# Mutating a minibinder against a tail fiber assembly protein

The target is a tail fiber assembly protein from Enterobacteriaceae.

Target sequence: MSEYIYYNNSFYPLSEKNIYDAVNAWPESGVLVSQDVRDTFSVQFPEGKVLGTNSEGYPEWIDAPDVTHYEPVILAKEKKARLREQADGEISWLQDAVSENMATAEEISALSEWRKYRVLLMRVDINQAPDILWPTKPNT

Starting binder: DDEDDEDDEDDEDNEEFIRELAEELIELIEEFMEFAQYYGIPPSDLDEIQRLFIRKFEIILKKKDDEEVIRAINLFKKAVYRAMRYLIERRRR

Here is the predicted structure of the unmutated complex.
Amino acid sequence: MSEYIYYNNSFYPLSEKNIYDAVNAWPESGVLVSQDVRDTFSVQFPEGKVLGTNSEGYPEWIDAPDVTHYEPVILAKEKKARLREQADGEISWLQDAVSENMATAEEISALSEWRKYRVLLMRVDINQAPDILWPTKPNT
Amino acid sequence: DDEDDEDDEDDEDNEEFIRELAEELIELIEEFMEFAQYYGIPPSDLDEIQRLFIRKFEIILKKKDDEEVIRAINLFKKAVYRAMRYLIERRRR
Repeated sequence: MSEYIYYNNSFYPLSEKNIYDAVNAWPESGVLVSQDVRDTFSVQFPEGKVLGTNSEGYPEWIDAPDVTHYEPVILAKEKKARLREQADGEISWLQDAVSENMATAEEISALSEWRKYRVLLMRVDINQAPDILWPTKPNT
Repeated sequence: DDEDDEDDEDDEDNEEFIRELAEELIELIEEFMEFAQYYGIPPSDLDEIQRLFIRKFEIILKKKDDEEVIRAINLFKKAVYRAMRYLIERRRR
């Protein structure tokens, strides 16, 4: 008998729990549901409906939300993640240069500028999308 | 072998940073699963996508080099955000 934990509008298979545990991704809460319940909610969504969660934590069909308000936030999250990756990469190699006593004065200054930039970037409120004032990257 | 302060402290700092990035990746995977259902991904495909994401994440965490783990997590996050952006753009067509 296949069983699932239902949490956050998703089904987590107990038979595969080990791979989720390996990355700390198994949910801390949720309700136990049968294969039959999972099969009921794995069909094509009824018109205008999506998978949701009732007040007892079980799956139910809910009215599909209007996601157009949410799309600018997703795009802002993508931009923030991309900019953070760039900053992390610049800081990493500049820190290596400093740690190995190979950094030029310009590189020491750049490390400080990238660290300041990363602090400002992490403070960006993506919920203000699309009206976000992004910090200026250190260049050169 | 020995407990050099330099190596142990660096590993502990990287371990905490990696844990933070990993938690961010878990939250992103959960957000993707919720979001993708609104963009026409069949329910059976959503279950398989989740499992594939978890498998990829497990492989990343088994790497021995902390810098390689950090880079791989950030690349994975970037790929998930690109997939979400693709779904948004496809629906607008």

All structures and binding changes here are computed predictions, not measurements.

## Binder helices 1 and 3

Will Phe35Leu with Arg92Ser let the binder engage the target more strongly?

Prediction: No, less strongly. Leu35 keeps target Ile74 but loses the ring's contact with target Tyr70, which binder Glu34 picks up. Ser92 gives up a salt bridge to target Glu71. Either mutation could be responsible.

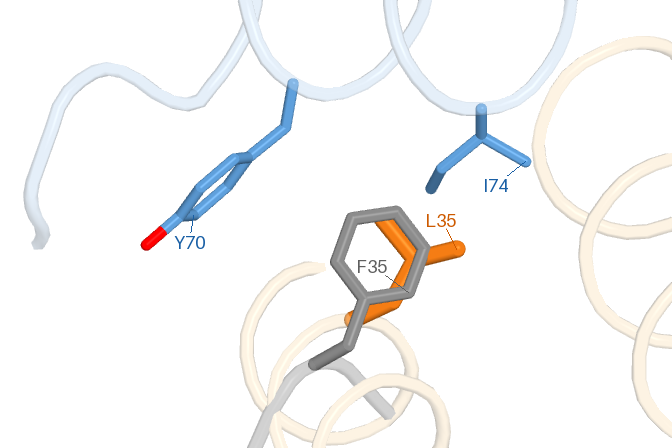
Phe35Leu, with the old side chain gray, the new one orange, and target Tyr70 and Ile74 blue. The close-ups each come from a single predicted structure, whose polar contacts are dashed; a bond that most other predictions lack is treated as absent in the text.

What is the binding outcome of Phe17Gln with Glu31Asp?

Prediction: Improved binding. Phe17 only grazes target Arg84, whereas Gln17 hydrogen-bonds to target Asp88, suggesting that this charged patch suits a polar residue. The shorter Asp31 keeps the salt bridge to target Lys77, and binder Glu20 gains one to target Arg84. Both mutations carry forward.

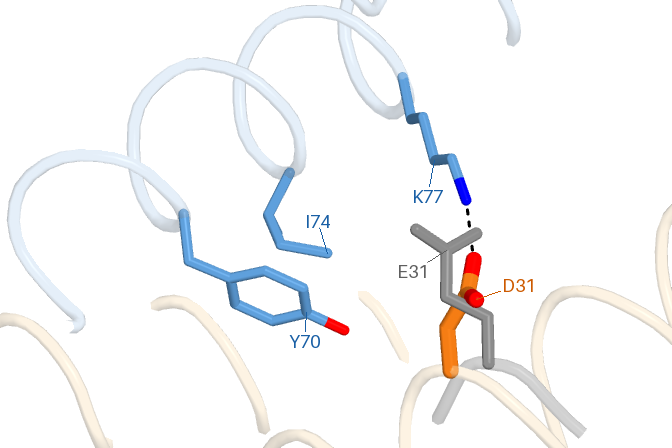
Glu31Asp beside target Tyr70, Ile74 and Lys77.

Does combining Asp10His, Asp13Glu and Met33Phe improve or worsen binding?

Prediction: It worsens it. Binder positions 10 and 13 make no lasting target contact before or after, and position 33 loses only a faint touch on target Ser10. The contacts do not explain the drop.

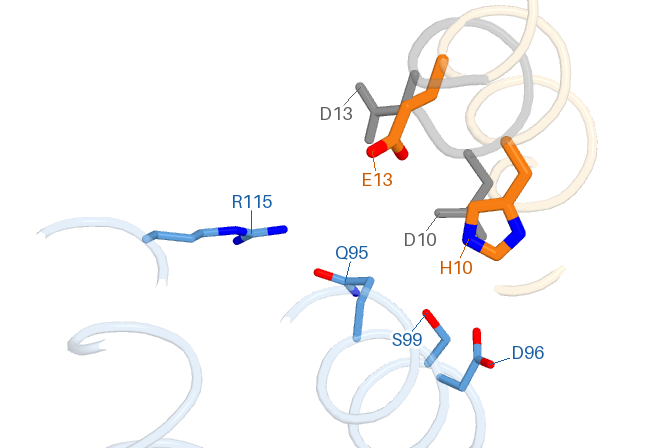
Asp10His and Asp13Glu with target Gln95, Asp96, Ser99 and Arg115.

Is the Glu9Thr, Tyr81Arg mutant better than, worse than or the same as the best design so far?

Prediction: Worse. Arg81 trades target Lys77 for Ala81, Thr9 loses a marginal contact with target Arg115, and binder Glu20 and Glu24 lose their salt bridges to target Arg84. An aromatic ring may lie better than arginine against the target's lysine side chain.

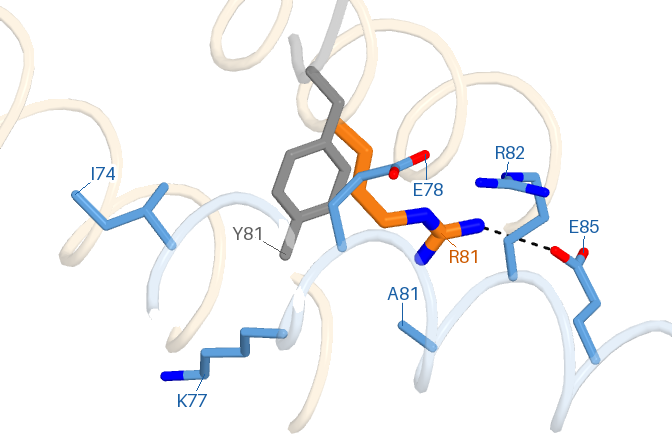
Tyr81Arg beside target Lys77, Glu78 and Ala81.

Before ordering the Ile26Leu, Arg92Asn mutant, should I expect better or worse binding?

Prediction: Neither; it is about the same. Leu26 rests on target Ala25 as isoleucine does. Asn92 loses the salt bridge to target Glu71, so that pairing seems dispensable. Neither mutation is kept.

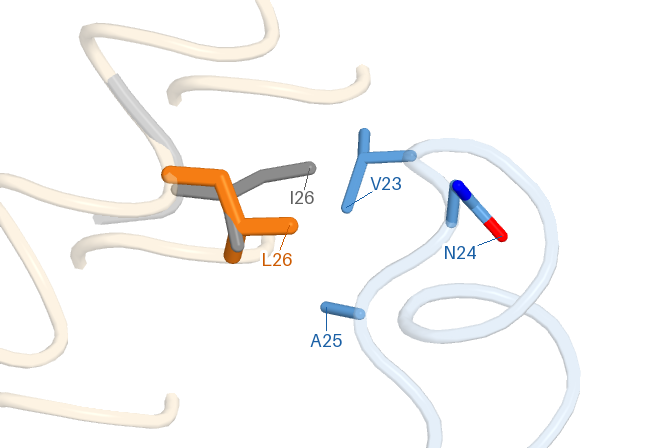
Ile26Leu beside target Val23, Asn24 and Ala25.

## Helix 2 and the helices around it

Does Gln50Glu with Arg91Lys leave affinity intact?

Prediction: No, affinity drops sharply. On helix 2, Gln50 lies against target Tyr20 and hydrogen-bonds to it, while Glu50 hardly reaches it, perhaps because a charge is unwelcome among aromatic rings. On helix 3, Lys91 contacts target Val67 but lacks arginine's salt bridge to target Glu71. The two effects cannot be separated.

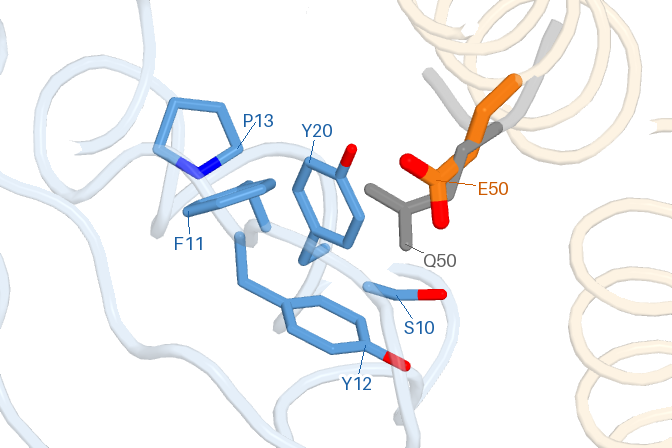
Gln50Glu beside target Phe11, Tyr12 and Tyr20.

Will Phe35Leu with Glu58Lys make the binder hold the target more strongly?

Prediction: No, far less strongly. Leu35 again loses target Tyr70. Lys58 still lies against target Ile19 and Ala22 despite the reversed charge, while binder Arg51 stops packing against target Glu16. These modest changes do not clearly account for so large a drop.

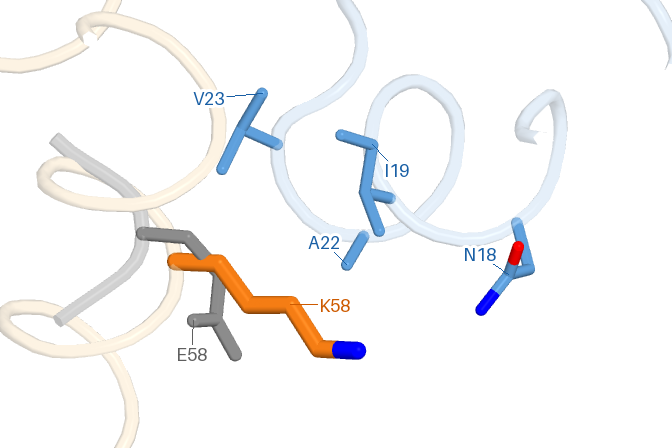
Glu58Lys beside target Ile19 and Ala22.

How does binding respond to Glu34Gln with Tyr81Phe?

Prediction: Improved binding. Glu34 merely brushes target Tyr70, but Gln34 hydrogen-bonds to target Asn9 and the backbone of Asn8, plausibly because an amide can donate hydrogen bonds where a carboxylate cannot. Phe81 keeps a ring on target Lys77 and Glu78 and adds Ala81. Either may help, and both carry forward.

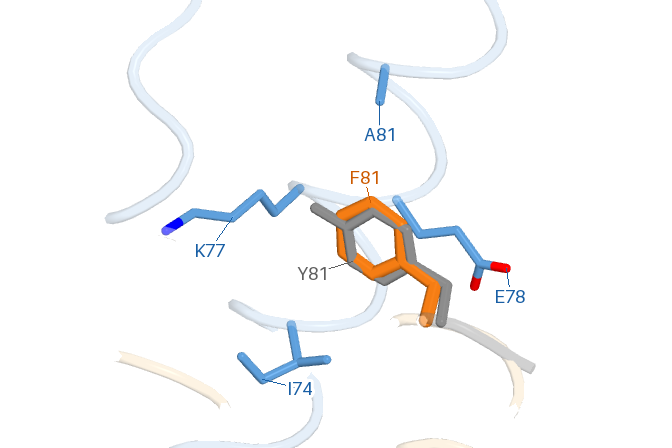
Tyr81Phe beside target Lys77, Glu78 and Ala81.

Does Phe81Leu with Arg91Asn improve or worsen binding?

Prediction: It worsens it. The smaller Leu81 misses target Ala81, and Asn91 abandons target Val67 and the salt bridge to Glu71. Binder Gln17 and Glu20 also lose their polar links to the target. Reduced reach at either mutated position is a plausible cause.

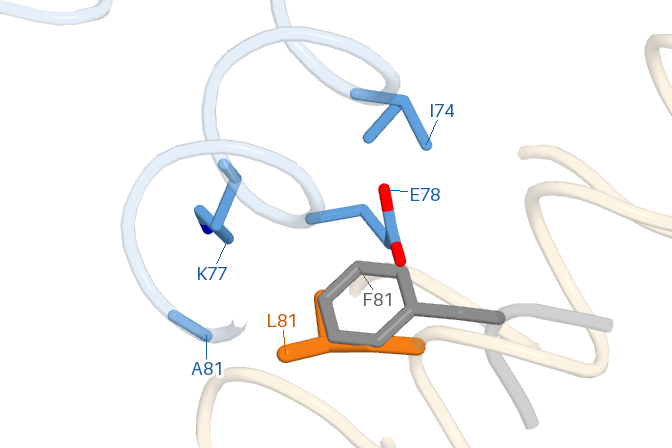
Phe81Leu beside target Lys77, Glu78 and Ala81.

How does the Asp10Glu, Arg55Asn, Phe57Val mutant compare with the best design so far?

Prediction: About the same. Asn55 forfeits a salt bridge to target Glu16 and most contact with Ile19, Val57 still meets target Val23, and Glu10 approaches the like charge of target Asp96. Large side chains seem optional at 55 and 57. The mutant is set aside.

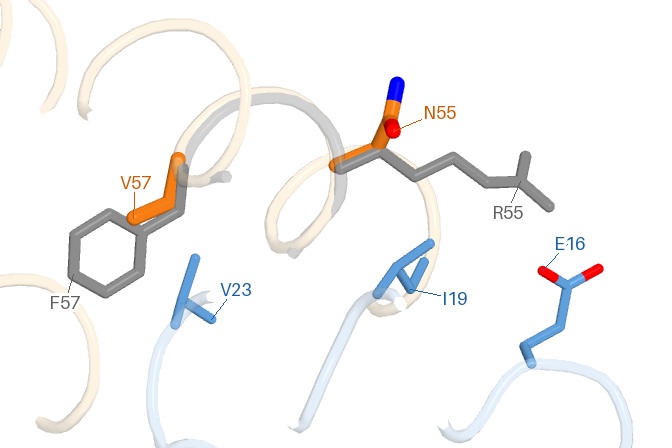
Arg55Asn and Phe57Val beside target Glu16, Ile19 and Val23.

If I order the Pro43Ala, Ser44Gly mutant, should it bind better or worse?

Prediction: Neither; about the same. Ala43 loses most of proline's packing against target Phe41, Ser42 and Phe45. Gly44 forms a backbone-to-backbone hydrogen bond with target Ser42, which may compensate. Neither mutation is kept.

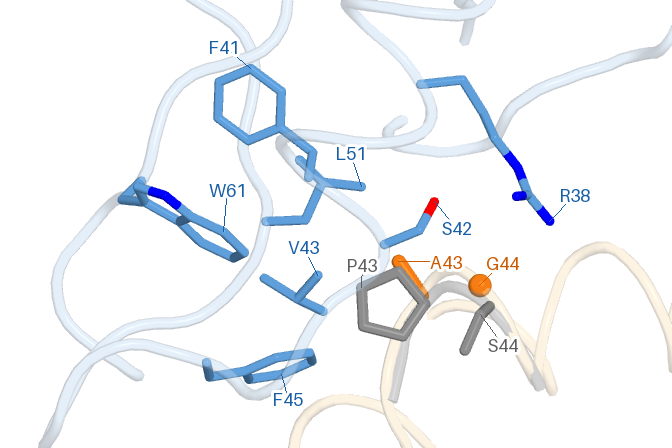
Pro43Ala and Ser44Gly beside target Phe41, Ser42 and Phe45.

## The target's loops and charged patches

Does combining Asp11Ile, Ile26Arg and Gln37Asn leave affinity unchanged?

Prediction: No, affinity increases. Arg26 retains target Ala25, adds Asn24 and hydrogen-bonds to the backbone of Val23. The shorter Asn37 releases target Phe45 and Val50 but keeps its hydrogen bond to the backbone of Leu51, while binder Pro43 gains target Leu51 and Trp61. Ile11 has no stable target contact. Arginine's reach or a closer fit near Pro43 may contribute, and all three mutations carry forward.

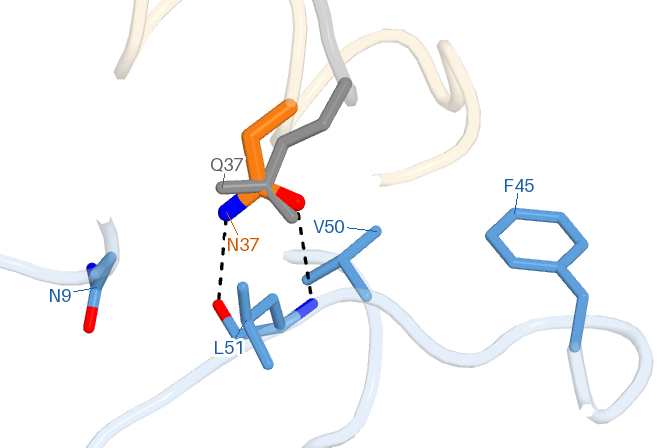
Gln37Asn beside target Phe45, Val50 and Leu51.

Will Asp47Glu with Asn74Arg let the binder engage the target more strongly?

Prediction: No, about as strongly. Glu47 keeps the salt bridge to target Arg38 but loses packing there and on Phe11. Arg74 adds a salt bridge to target Asp88. Gain and loss may cancel, and neither mutation is kept.

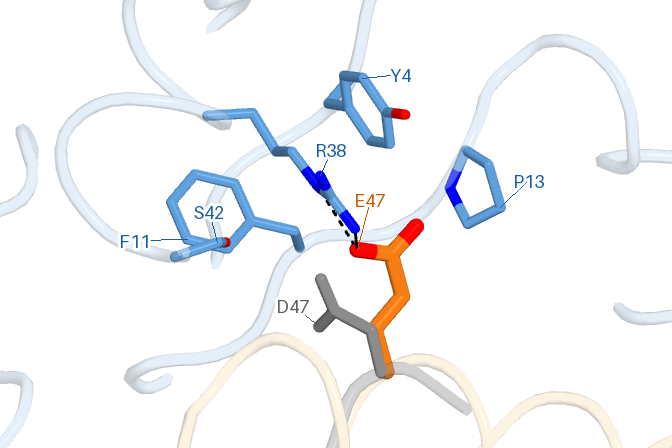
Asp47Glu beside target Phe11 and Arg38.

What is the binding outcome of Phe35Met, Ser44Gly and Glu58Lys together?

Prediction: Essentially unchanged binding. Met35 keeps target Ile74 and loses Tyr70, Gly44 loosens from target Ser42, and Lys58 retains target Ile19 and Ala22. Tolerance of Lys58 here points to Leu35 in the earlier drop, though the backgrounds differ. Losing target Tyr70 cannot alone explain that drop, since methionine loses it too. The mutant is set aside.

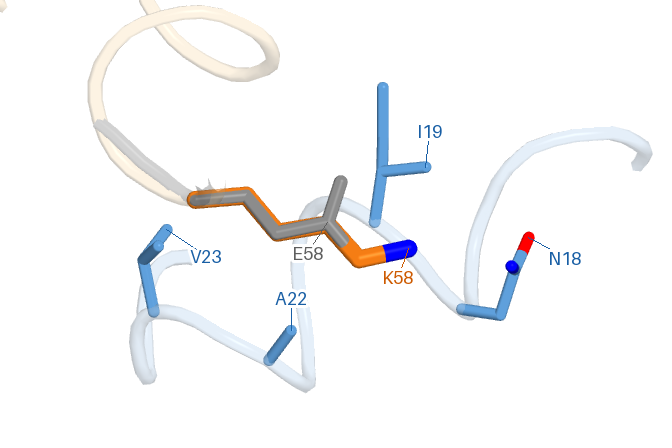
Glu58Lys with target Asn18, Ile19, Ala22 and Val23.

Does Tyr38Ala with Asn74Arg improve or worsen binding?

Prediction: Neither; it looks neutral. Tyr38 spans target Val50, Pro65, Val67 and Tyr70, whereas Ala38 reaches only Pro65. Arg74 again pairs with target Asp88. Either that offsets the loss or the ring matters less than its contacts suggest. Neither mutation is kept.

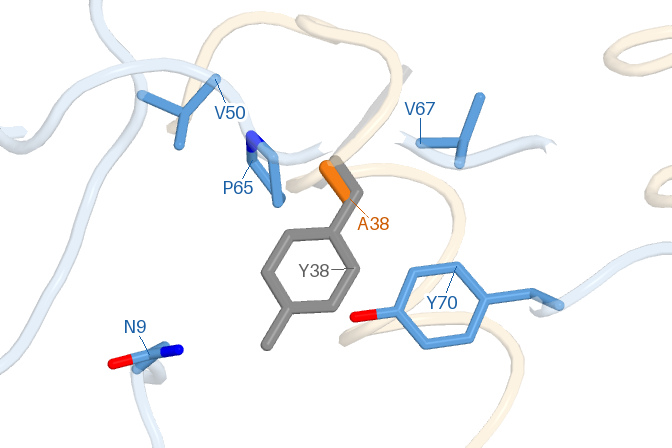
Tyr38Ala beside target Val50, Pro65, Val67 and Tyr70.

Is the Glu24Leu, Arg51Leu mutant better, worse or the same at binding?

Prediction: About the same. Salt bridges to target Arg84 and Glu16 disappear, although Leu51 still leans on Glu16. These pairings may add little, as is common where water competes for charges. The best design so far stands.

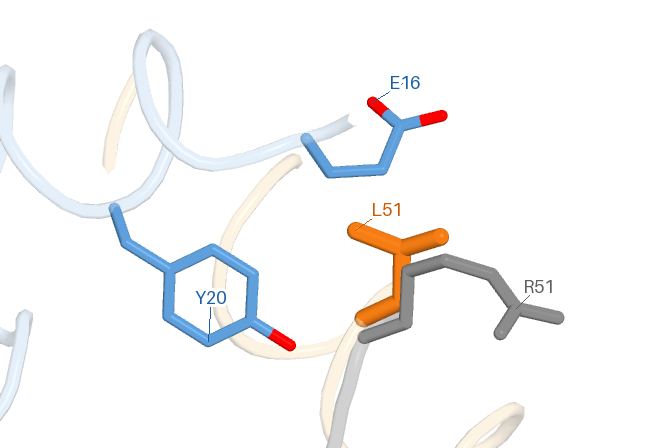
Arg51Leu beside target Glu16 and Tyr20.

Would the Glu24Arg, Phe35Pro mutant bind better or worse than the best design so far?

Prediction: Far worse; binding drops steeply. Arg24 pairs with target Glu85 and Asp88 but puts a positive charge beside Arg84, the former partner of binder Glu24. Pro35 leaves target Tyr70 and Ile74 for Asn9 and Leu51. The binder shifts on the target, and its Gln17, Glu20 and Asp31 lose their polar links. Helix distortion by proline, charge repulsion or both may be responsible.

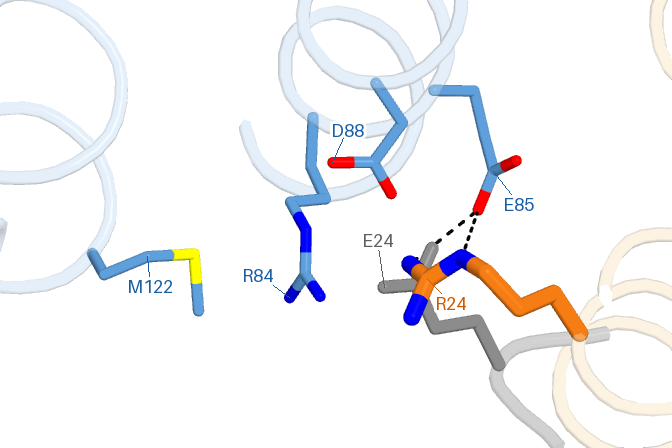
Glu24Arg beside target Arg84, Glu85 and Asp88.

## The whole interface

The best design overall carries Asp11Ile, Phe17Gln, Ile26Arg, Glu31Asp, Glu34Gln, Gln37Asn and Tyr81Phe. It is predicted to bind far better than the start, with a confidently modelled interface.

Final binder: DDEDDEDDEDIEDNEEQIRELAEELRELIEDFMQFANYYGIPPSDLDEIQRLFIRKFEIILKKKDDEEVIRAINLFKKAVFRAMRYLIERRRR

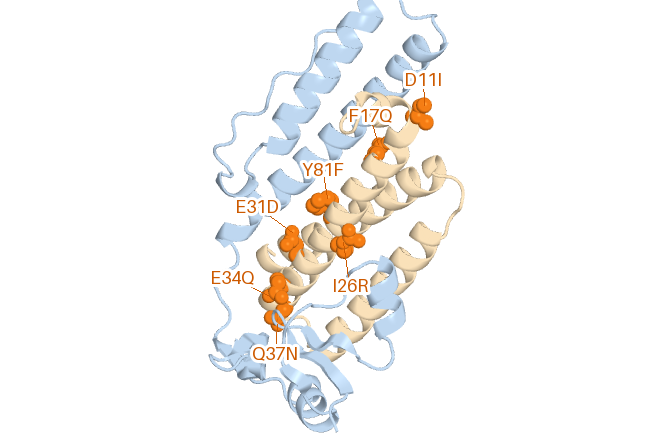
The final complex, with the target pale blue, the binder pale orange and the mutated side chains as orange spheres.

Because the mutations come in groups, preferences at single positions are inferences. On binder helix 1, the predictions favor hydrogen-bond donors: Gln17 for target Asp88, and Arg26, Gln34 and Asn37 for the target backbone at Val23, Asn8 and Leu51. They also favor an acid at 31 facing target Lys77, and phenylalanine or methionine at 35 against target Ile74. On the other helices, they favor neutral Gln50 at target Tyr20, an aromatic ring at 81 over target Lys77 and Glu78, and Arg91 near target Val67.

Binder positions 38, 43, 44, 47, 51, 55, 57 and 74 appear more forgiving. The predictions argue against leucine or proline at 35, glutamate at 50, arginine or leucine at 81, lysine or asparagine at 91, and arginine at 24 beside target Arg84.